# Mutating a minibinder against primosomal replication protein N

The most distinctive residue at this site on primosomal replication protein N was a loop proline, against which the starting binder laid three side chains from one helix. Nearby target strands offered hydrophobic surface, and a second loop carried an arginine. The binder was a helical design of 71 residues.

Target sequence: MNRMVLQAAVIERGAMRYTPAGLPALDLRLEHESTVTEAGHPRKLRLELKAVVIGPLAQRVNQVELGVPQQFAGFLASQRNGRGVVLHITELL

Starting binder: DAYKEEFLRQVRELMEMARRSGSREIRRRVMRVVNYYMEKYENGDLSEEDFYEFRADFMALYAEEMRRLAS

In silico complex, binder last:
Amino acid sequence: MNRMVLQAAVIERGAMRYTPAGLPALDLRLEHESTVTEAGHPRKLRLELKAVVIGPLAQRVNQVELGVPQQFAGFLASQRNGRGVVLHITELL
Amino acid sequence: DAYKEEFLRQVRELMEMARRSGSREIRRRVMRVVNYYMEKYENGDLSEEDFYEFRADFMALYAEEMRRLAS
């Protein structure tokens, strides 16, 4: 199973681009903030995550208000050459 | 790398679909996709991210051909 749900705000959104077959795609940077309990202690978290949307959903994500938290669902994939991971968004929940 | 082997299998499948298609437009679009990603593969630049984008294109073209045949 590789499914992740993250509440995050879009803090950067690239221009709509198109794949060789003509599918719309968006490149995003997401920001998540929360407070969690770890080993009995509160910990404030902030992280940034690269994301991408490929296909018709990109149109809806292009309309999301920047800086306003949304729930995104998708799968994580590695990037080559030390770039880390990227969230492939497949759902707006 | 398992995704590179799967990429090559899917390229062959997509080209076979294009060969059988009665649509010149479908054949042209398939060749555009294959040429783009095969260049990356041949240059050692095909990433796993590239493979996921190729898969999205693959599925879209396959679905379009199936819809065309059903009409």

All structures and binding effects described here were computed, and none was measured.

At the start, binder helix 2 placed Val33, Tyr36 and Tyr37 against that proline, target Pro20. On helix 3, Asp57 hydrogen-bonded to target Thr19 and the Ala21 backbone, Glu53 formed a salt bridge with target Arg17, and Tyr52 lay across target Phe75, Ala77 and His88. Each mutant was built on the best design so far, the incumbent, and compared with it.

## Y3D+R67A

Y3D+R67A versus the starting design: predicted better. Binder Tyr3, on helix 1, had hydrogen-bonded to target Arg80, whereas Asp3 made no lasting contact. Position 67 on helix 3 had none before or after, so the contacts did not explain the gain. Both mutations made the binder more negative, which may have suited a site bearing arginines. The pair was carried forward.

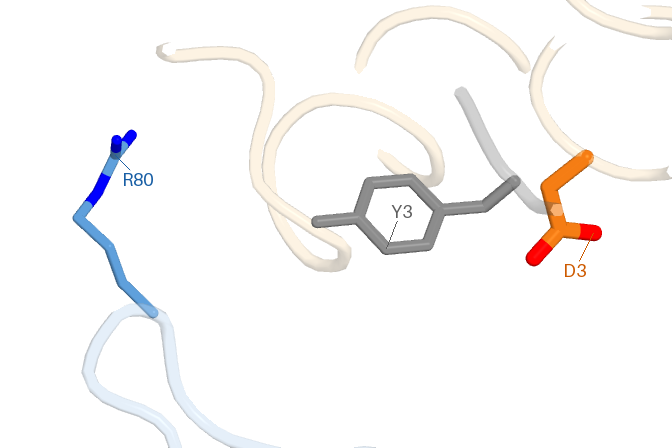
Y3D is shown with target Arg80, with the old side chain in gray, the new one in orange and the target in blue. These views use one predicted model apiece and draw its polar contacts as dashes; the text follows the consensus of the predictions, so the two can differ.

## R28E+K40L

In this binder, R28E+K40L left predicted binding about the same. Both positions lay on helix 2. Leu40 removed a positive charge that had sat near target Arg80, while neither Arg28 nor Glu28 engaged the target. Relieving like-charge repulsion can help, but this pair showed no net benefit, and the incumbent stayed.

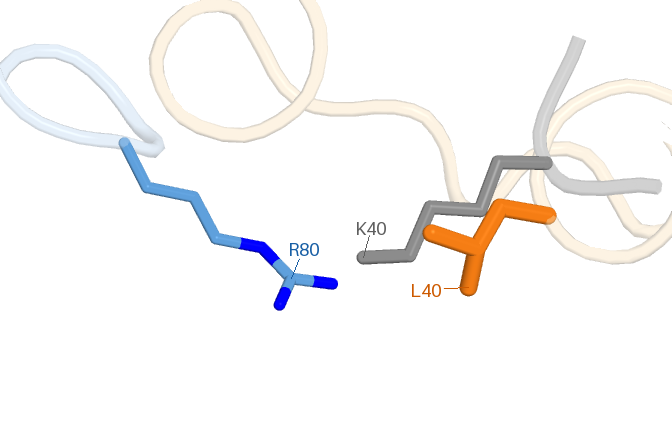
K40L is shown with target Arg80.

## Y36E+E49Y

The Y36E+E49Y complex was predicted to hold together less tightly than the incumbent's. On helix 2, Glu36 still rested against target Pro20, but without the aromatic face that tyrosine can offer a proline ring. On helix 3, Glu49 had leaned on target Gln79 in the incumbent, and Tyr49 met target Val86 instead. Either mutation could have caused the loss, and neither was kept.

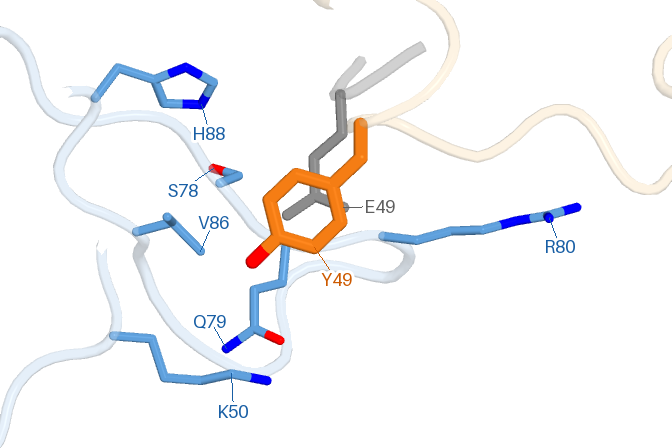
E49Y is shown among target Ser78, Gln79, Arg80, Val86 and His88.

## E48N+D57Y

The E48N+D57Y mutant fell far short of the incumbent in modelled binding. It could not be placed reliably on the target, so only the old contacts of these helix 3 residues offered clues. Glu48 had merely grazed target Ser78, while Asp57 had hydrogen-bonded to target Thr19 and the Ala21 backbone. Replacing that compact acceptor with a bulky ring seemed the likelier problem.

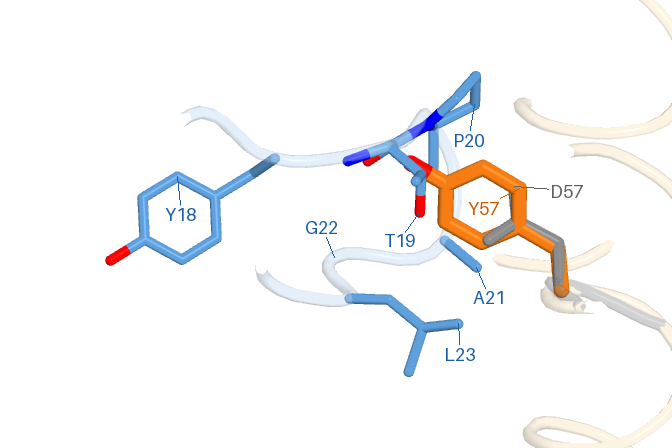
D57Y is overlaid on the earlier design's pose, beside target Thr19, Pro20, Ala21 and Leu23.

## E48H+E53Y

Against the incumbent, E48H+E53Y came out worse in the prediction. Binder His48 settled against target Arg80, and Tyr53 hydrogen-bonded to target Arg17 and Asp27 while still touching Ile54. These looked like reasonable contacts, but the salt bridge from Glu53 to target Arg17 was gone. Neutral hydrogen bonds may have been a poor exchange for a charge pair.

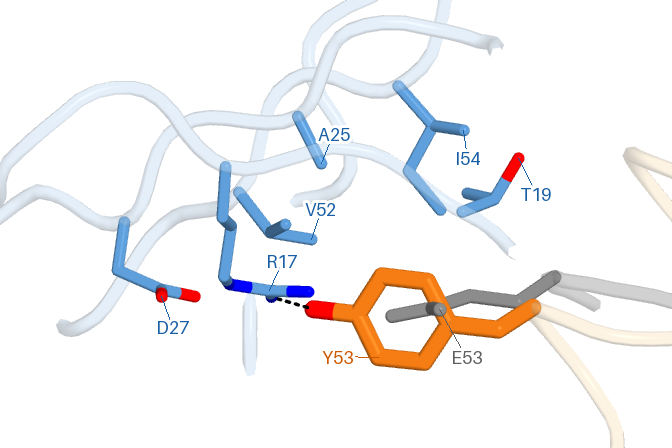
E53Y is shown with target Arg17, Asp27 and Ile54.

## R29Y+D57I

R29Y+D57I sharply reduced this binder's predicted binding, and no dependable bound arrangement emerged. Arg29 on helix 2 and Asp57 on helix 3 had both hydrogen-bonded to the backbone of target Ala21, with Asp57 also bonding to target Thr19. An isoleucine side chain cannot form such bonds, and tyrosine lacks arginine's charge and flexibility. The pair probably loosened the hold on this loop from two sides.

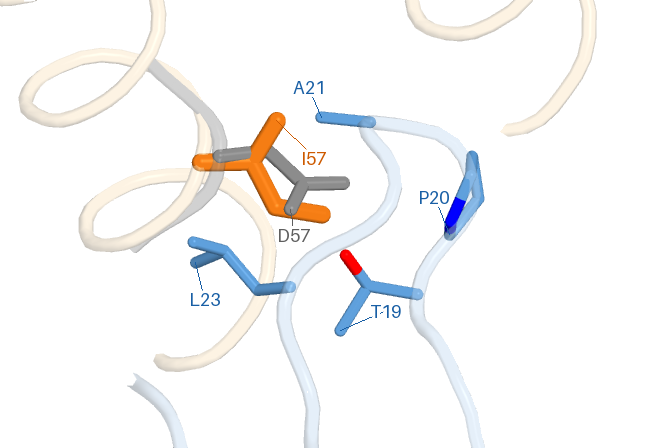
D57I is superimposed on the earlier design's pose, with target Thr19, Pro20, Ala21 and Leu23.

## R32W+Y37I

The complex with R32W+Y37I was computed to be far weaker than the incumbent's, and its geometry was uncertain. On helix 2, Arg32 had only brushed target Pro20, whereas Tyr37 had packed against it. A shorter, branched isoleucine may have failed to replace that ring, or the large tryptophan may have crowded the loop.

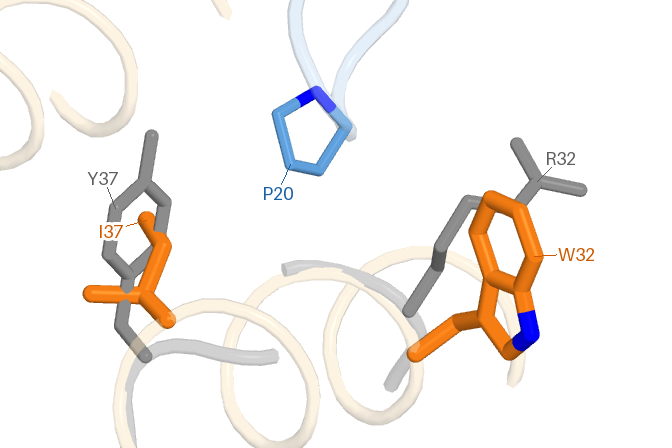
R32W+Y37I is laid onto the earlier design's pose around target Pro20.

## K40L+A56D

The K40L+A56D mutant badly underperformed the incumbent in predicted binding, with no trustworthy placement on the target. K40L had already appeared in a neutral pair, which pointed suspicion at A56D. Binder Ala56, on helix 3, had sat just within reach of target Leu23 and Ile54. A carboxylate there would probably have shed water without finding a polar partner.

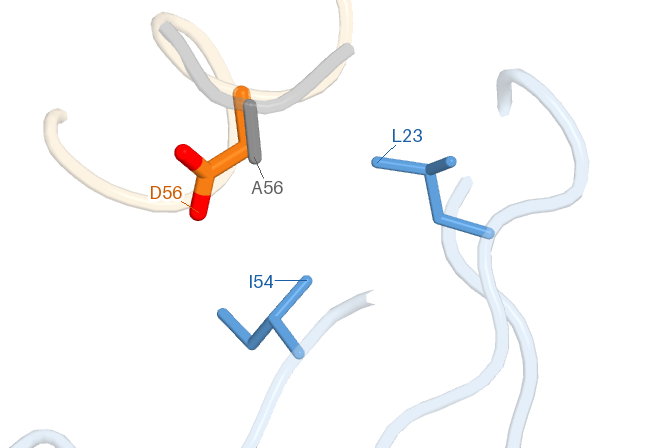
A56D is shown beside target Leu23 and Ile54.

## D50L+E53D

D50L+E53D versus the incumbent: predicted worse. On helix 3, Leu50 gave up the faint contact that Asp50 had made with target Arg80. Asp53 preserved the salt bridge to target Arg17, but lay against Thr19 and no longer reached Ile54. Glutamate's extra methylene may therefore have mattered, although the lost charge at binder position 50 could also have contributed.

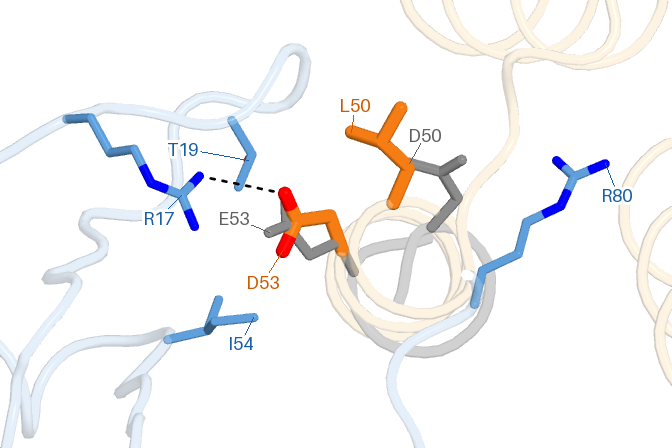
D50L+E53D is shown with target Arg17, Thr19, Ile54 and Arg80.

## V33M+K40R

In this binder, V33M+K40R greatly weakened modelled binding. Val33 on helix 2 had sat against target Pro20 and Ala21, and the longer methionine only skimmed them. Binder Arg40 kept the positive charge of Lys40 but found no stable partner. A plausible reading was that compact valine fitted this loop better than a long, flexible chain.

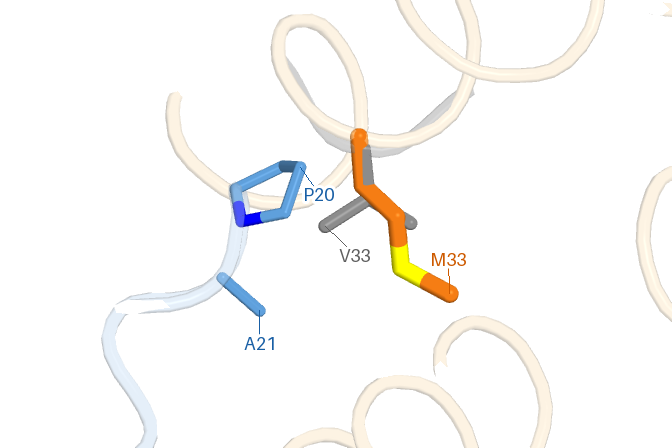
V33M is shown next to target Pro20 and Ala21.

## R19E+E49S

The R19E+E49S complex was predicted to be tighter than the incumbent's. Binder Glu49 had rested on target Gln79, whereas Ser49 made a backbone-to-backbone hydrogen bond with target Ser78 and also hydrogen-bonded to His88. Its binder neighbours gained contacts too: Asp45 with target Arg80, Ser47 with target Gln79, and Glu48 with target Ala77. Binder Tyr52 lost its contact with target His88.

The small serine probably let the start of helix 3 approach the target strand. Glu19, on helix 1, made no persistent contact, though its charge reversal could have helped from a distance. This mutant became the incumbent.

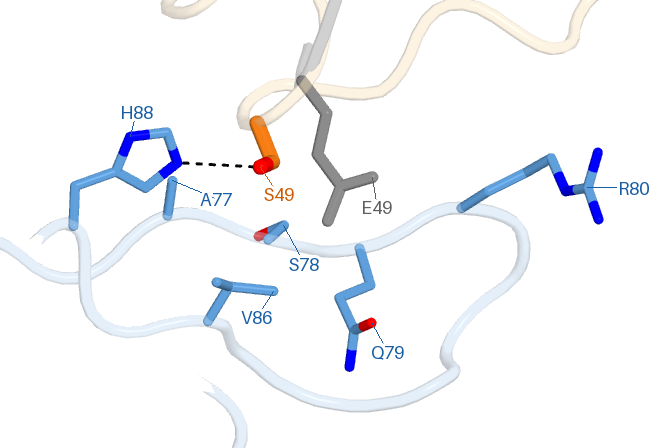
E49S is shown with target Ala77, Ser78, Gln79 and His88.

## V33L+A60S

Predicted binding of V33L+A60S lagged far behind that of the new incumbent. Binder Leu33 scarcely reached target Pro20 and lost Ala21, echoing the poor fit of methionine. On helix 3, Ser60 still touched target Leu23 but brought a hydroxyl to a hydrophobic contact. Both mutations may have cost something.

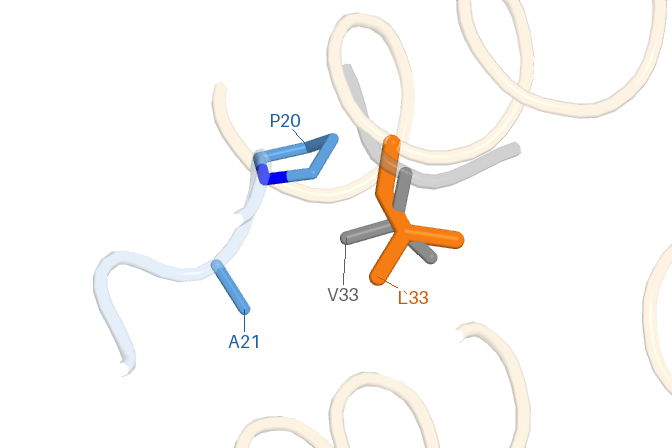
V33L is shown next to target Pro20 and Ala21.

## A56F+D57L

Set against the incumbent, A56F+D57L was predicted to be far worse, and its position on the target was unresolved. Binder Leu57 was close to aspartate in size but could not reproduce its hydrogen bonds to target Thr19 and Ala21. Binder Phe56 may also have been too large for the space beside target Leu23 and Ile54. Tyrosine, isoleucine and leucine at position 57 had now all accompanied large losses, though always with a second mutation.

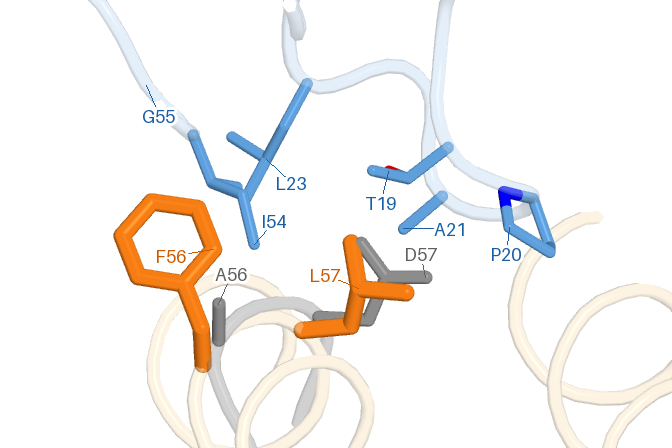
A56F+D57L is overlaid on the earlier design's pose, near target Thr19, Ala21, Leu23 and Ile54.

## E48D+E53D

E48D+E53D severely reduced computed binding, despite preserving both charges. In the incumbent, Glu48 had lain against target Ala77 and Ser78, hydrogen-bonding to the latter's backbone and side chain. Asp48 engaged target Arg80 instead, and both hydrogen bonds from binder Ser49 disappeared, along with the contact between binder Ser47 and target Gln79. Asp53 again kept target Arg17 but lost Ile54. Side-chain length appeared to matter as well as charge.

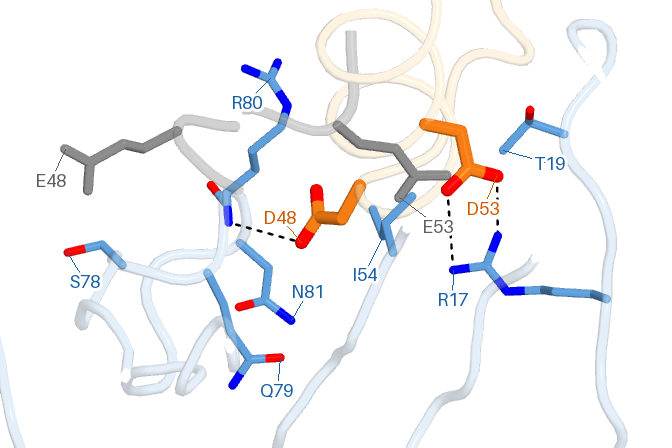
E48D+E53D is shown with target Arg17, Ile54, Ser78 and Arg80.

## R32E+L61P

The R32E+L61P complex was expected to be much looser than the incumbent's, and no convincing binding mode was found. Binder Leu61 had covered target Ala21, and proline, which lacks a backbone NH, could have distorted helix 3 there. Binder Arg32 had made only glancing contact with target Pro20, but an effect of reversing its charge could not be excluded.

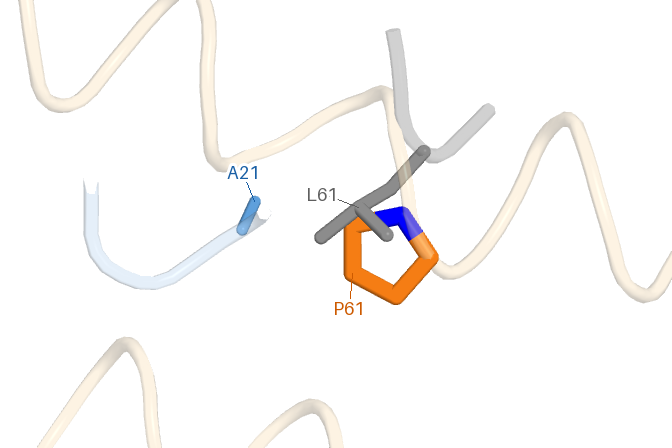
L61P is shown beside target Ala21.

## E48Y+E53K

The E48Y+E53K mutant underperformed the incumbent in predicted binding. Binder Tyr48 still touched target Ser78 but lacked glutamate's hydrogen bonds. Lys53 lay along target Val52 and Ile54, putting a positive charge near Arg17 where a salt bridge had been. Binder Tyr37 also lost target Pro20, and binder Asp45 lost target Arg80. Repulsion and missing contacts probably shared the blame.

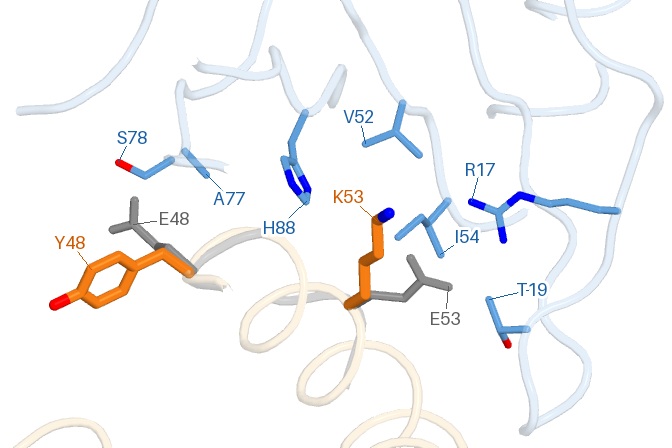
E48Y+E53K is shown with target Arg17, Val52, Ile54 and Ser78.

## D1S+K40L

D1S+K40L versus the incumbent: predicted better. Neither residue at the binder's N-terminus held a target contact, and Leu40 on helix 2 only just reached target Arg80. That arginine changed salt-bridge partners, from binder Asp45 to Asp50. The rearrangement may have helped, but K40L had earlier appeared in a neutral pair and a much poorer one, so it could not take sole credit. Both mutations were carried forward.

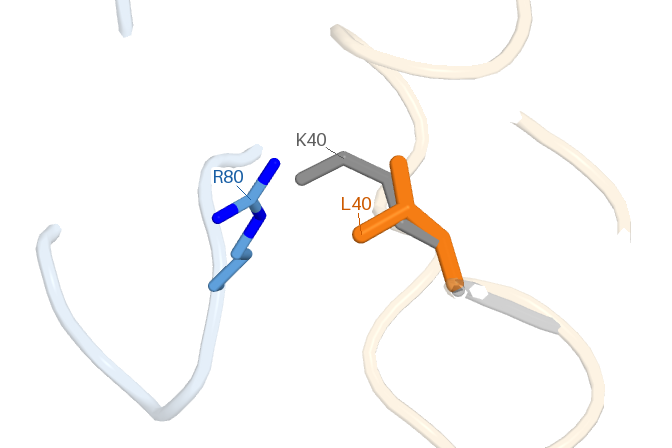
K40L is shown with target Arg80.

## M17L+A60L

In this binder, M17L+A60L made little difference to predicted binding. Position 17 on helix 1 stayed out of the interface. On helix 3, Leu60 kept alanine's contact with target Leu23 and added target Ala21. There seemed to be room for a larger hydrophobic residue, but the pair brought no clear gain, so the incumbent stood.

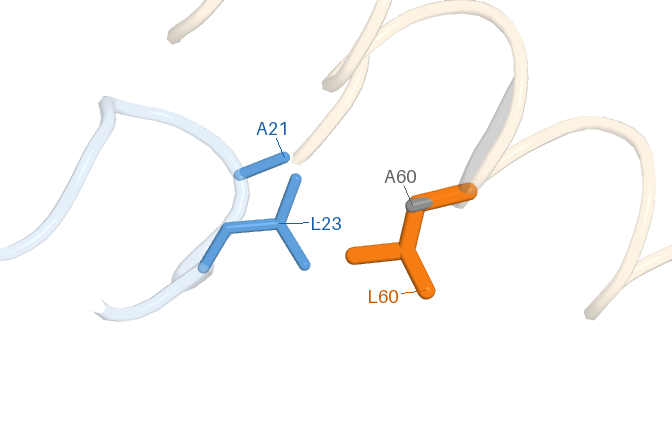
A60L is shown with target Ala21 and Leu23.

## D1S+Y3D+R19E+K40L+E49S+R67A

The best design overall carried these six mutations and was predicted to bind far better than the start, with a confidently modelled interface.

Final binder: SADKEEFLRQVRELMEMAERSGSREIRRRVMRVVNYYMELYENGDLSESDFYEFRADFMALYAEEMARLAS

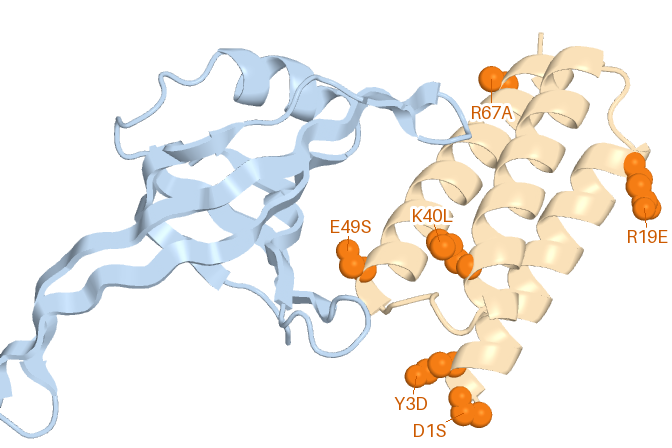
The whole final complex is shown with the target in pale blue, the binder in pale orange and the side chains that differ from the start as orange spheres.

## What this target wanted from a binder

Because mutations came in pairs, the preferences at single positions remained inferences. Around target Thr19, Pro20 and Ala21, the predictions favored a short hydrogen-bond acceptor at binder Asp57, compact Val33 and aromatic Tyr36 and Tyr37, supported by Arg29, Arg32 and Leu61.

Along the target strands, they favored full-length glutamates on the binder: Glu53 for target Arg17 and Ile54, and Glu48 for target Ser78. A small, polar Ser49 suited target Ser78 and His88. Binder Tyr52 covered target Phe75 and Ala77 but was never varied. Near target Arg80, the favored design offered acidic Asp50 and an uncharged residue at position 40.

The predictions also favored keeping binder position 56 small and nonpolar, while position 60 accepted alanine or leucine. They argued against hydrophobic replacements for Asp57, longer chains at 33, shortened acids at 48 and 53, a positive charge facing target Arg17, polar groups beside target Leu23, and proline within helix 3.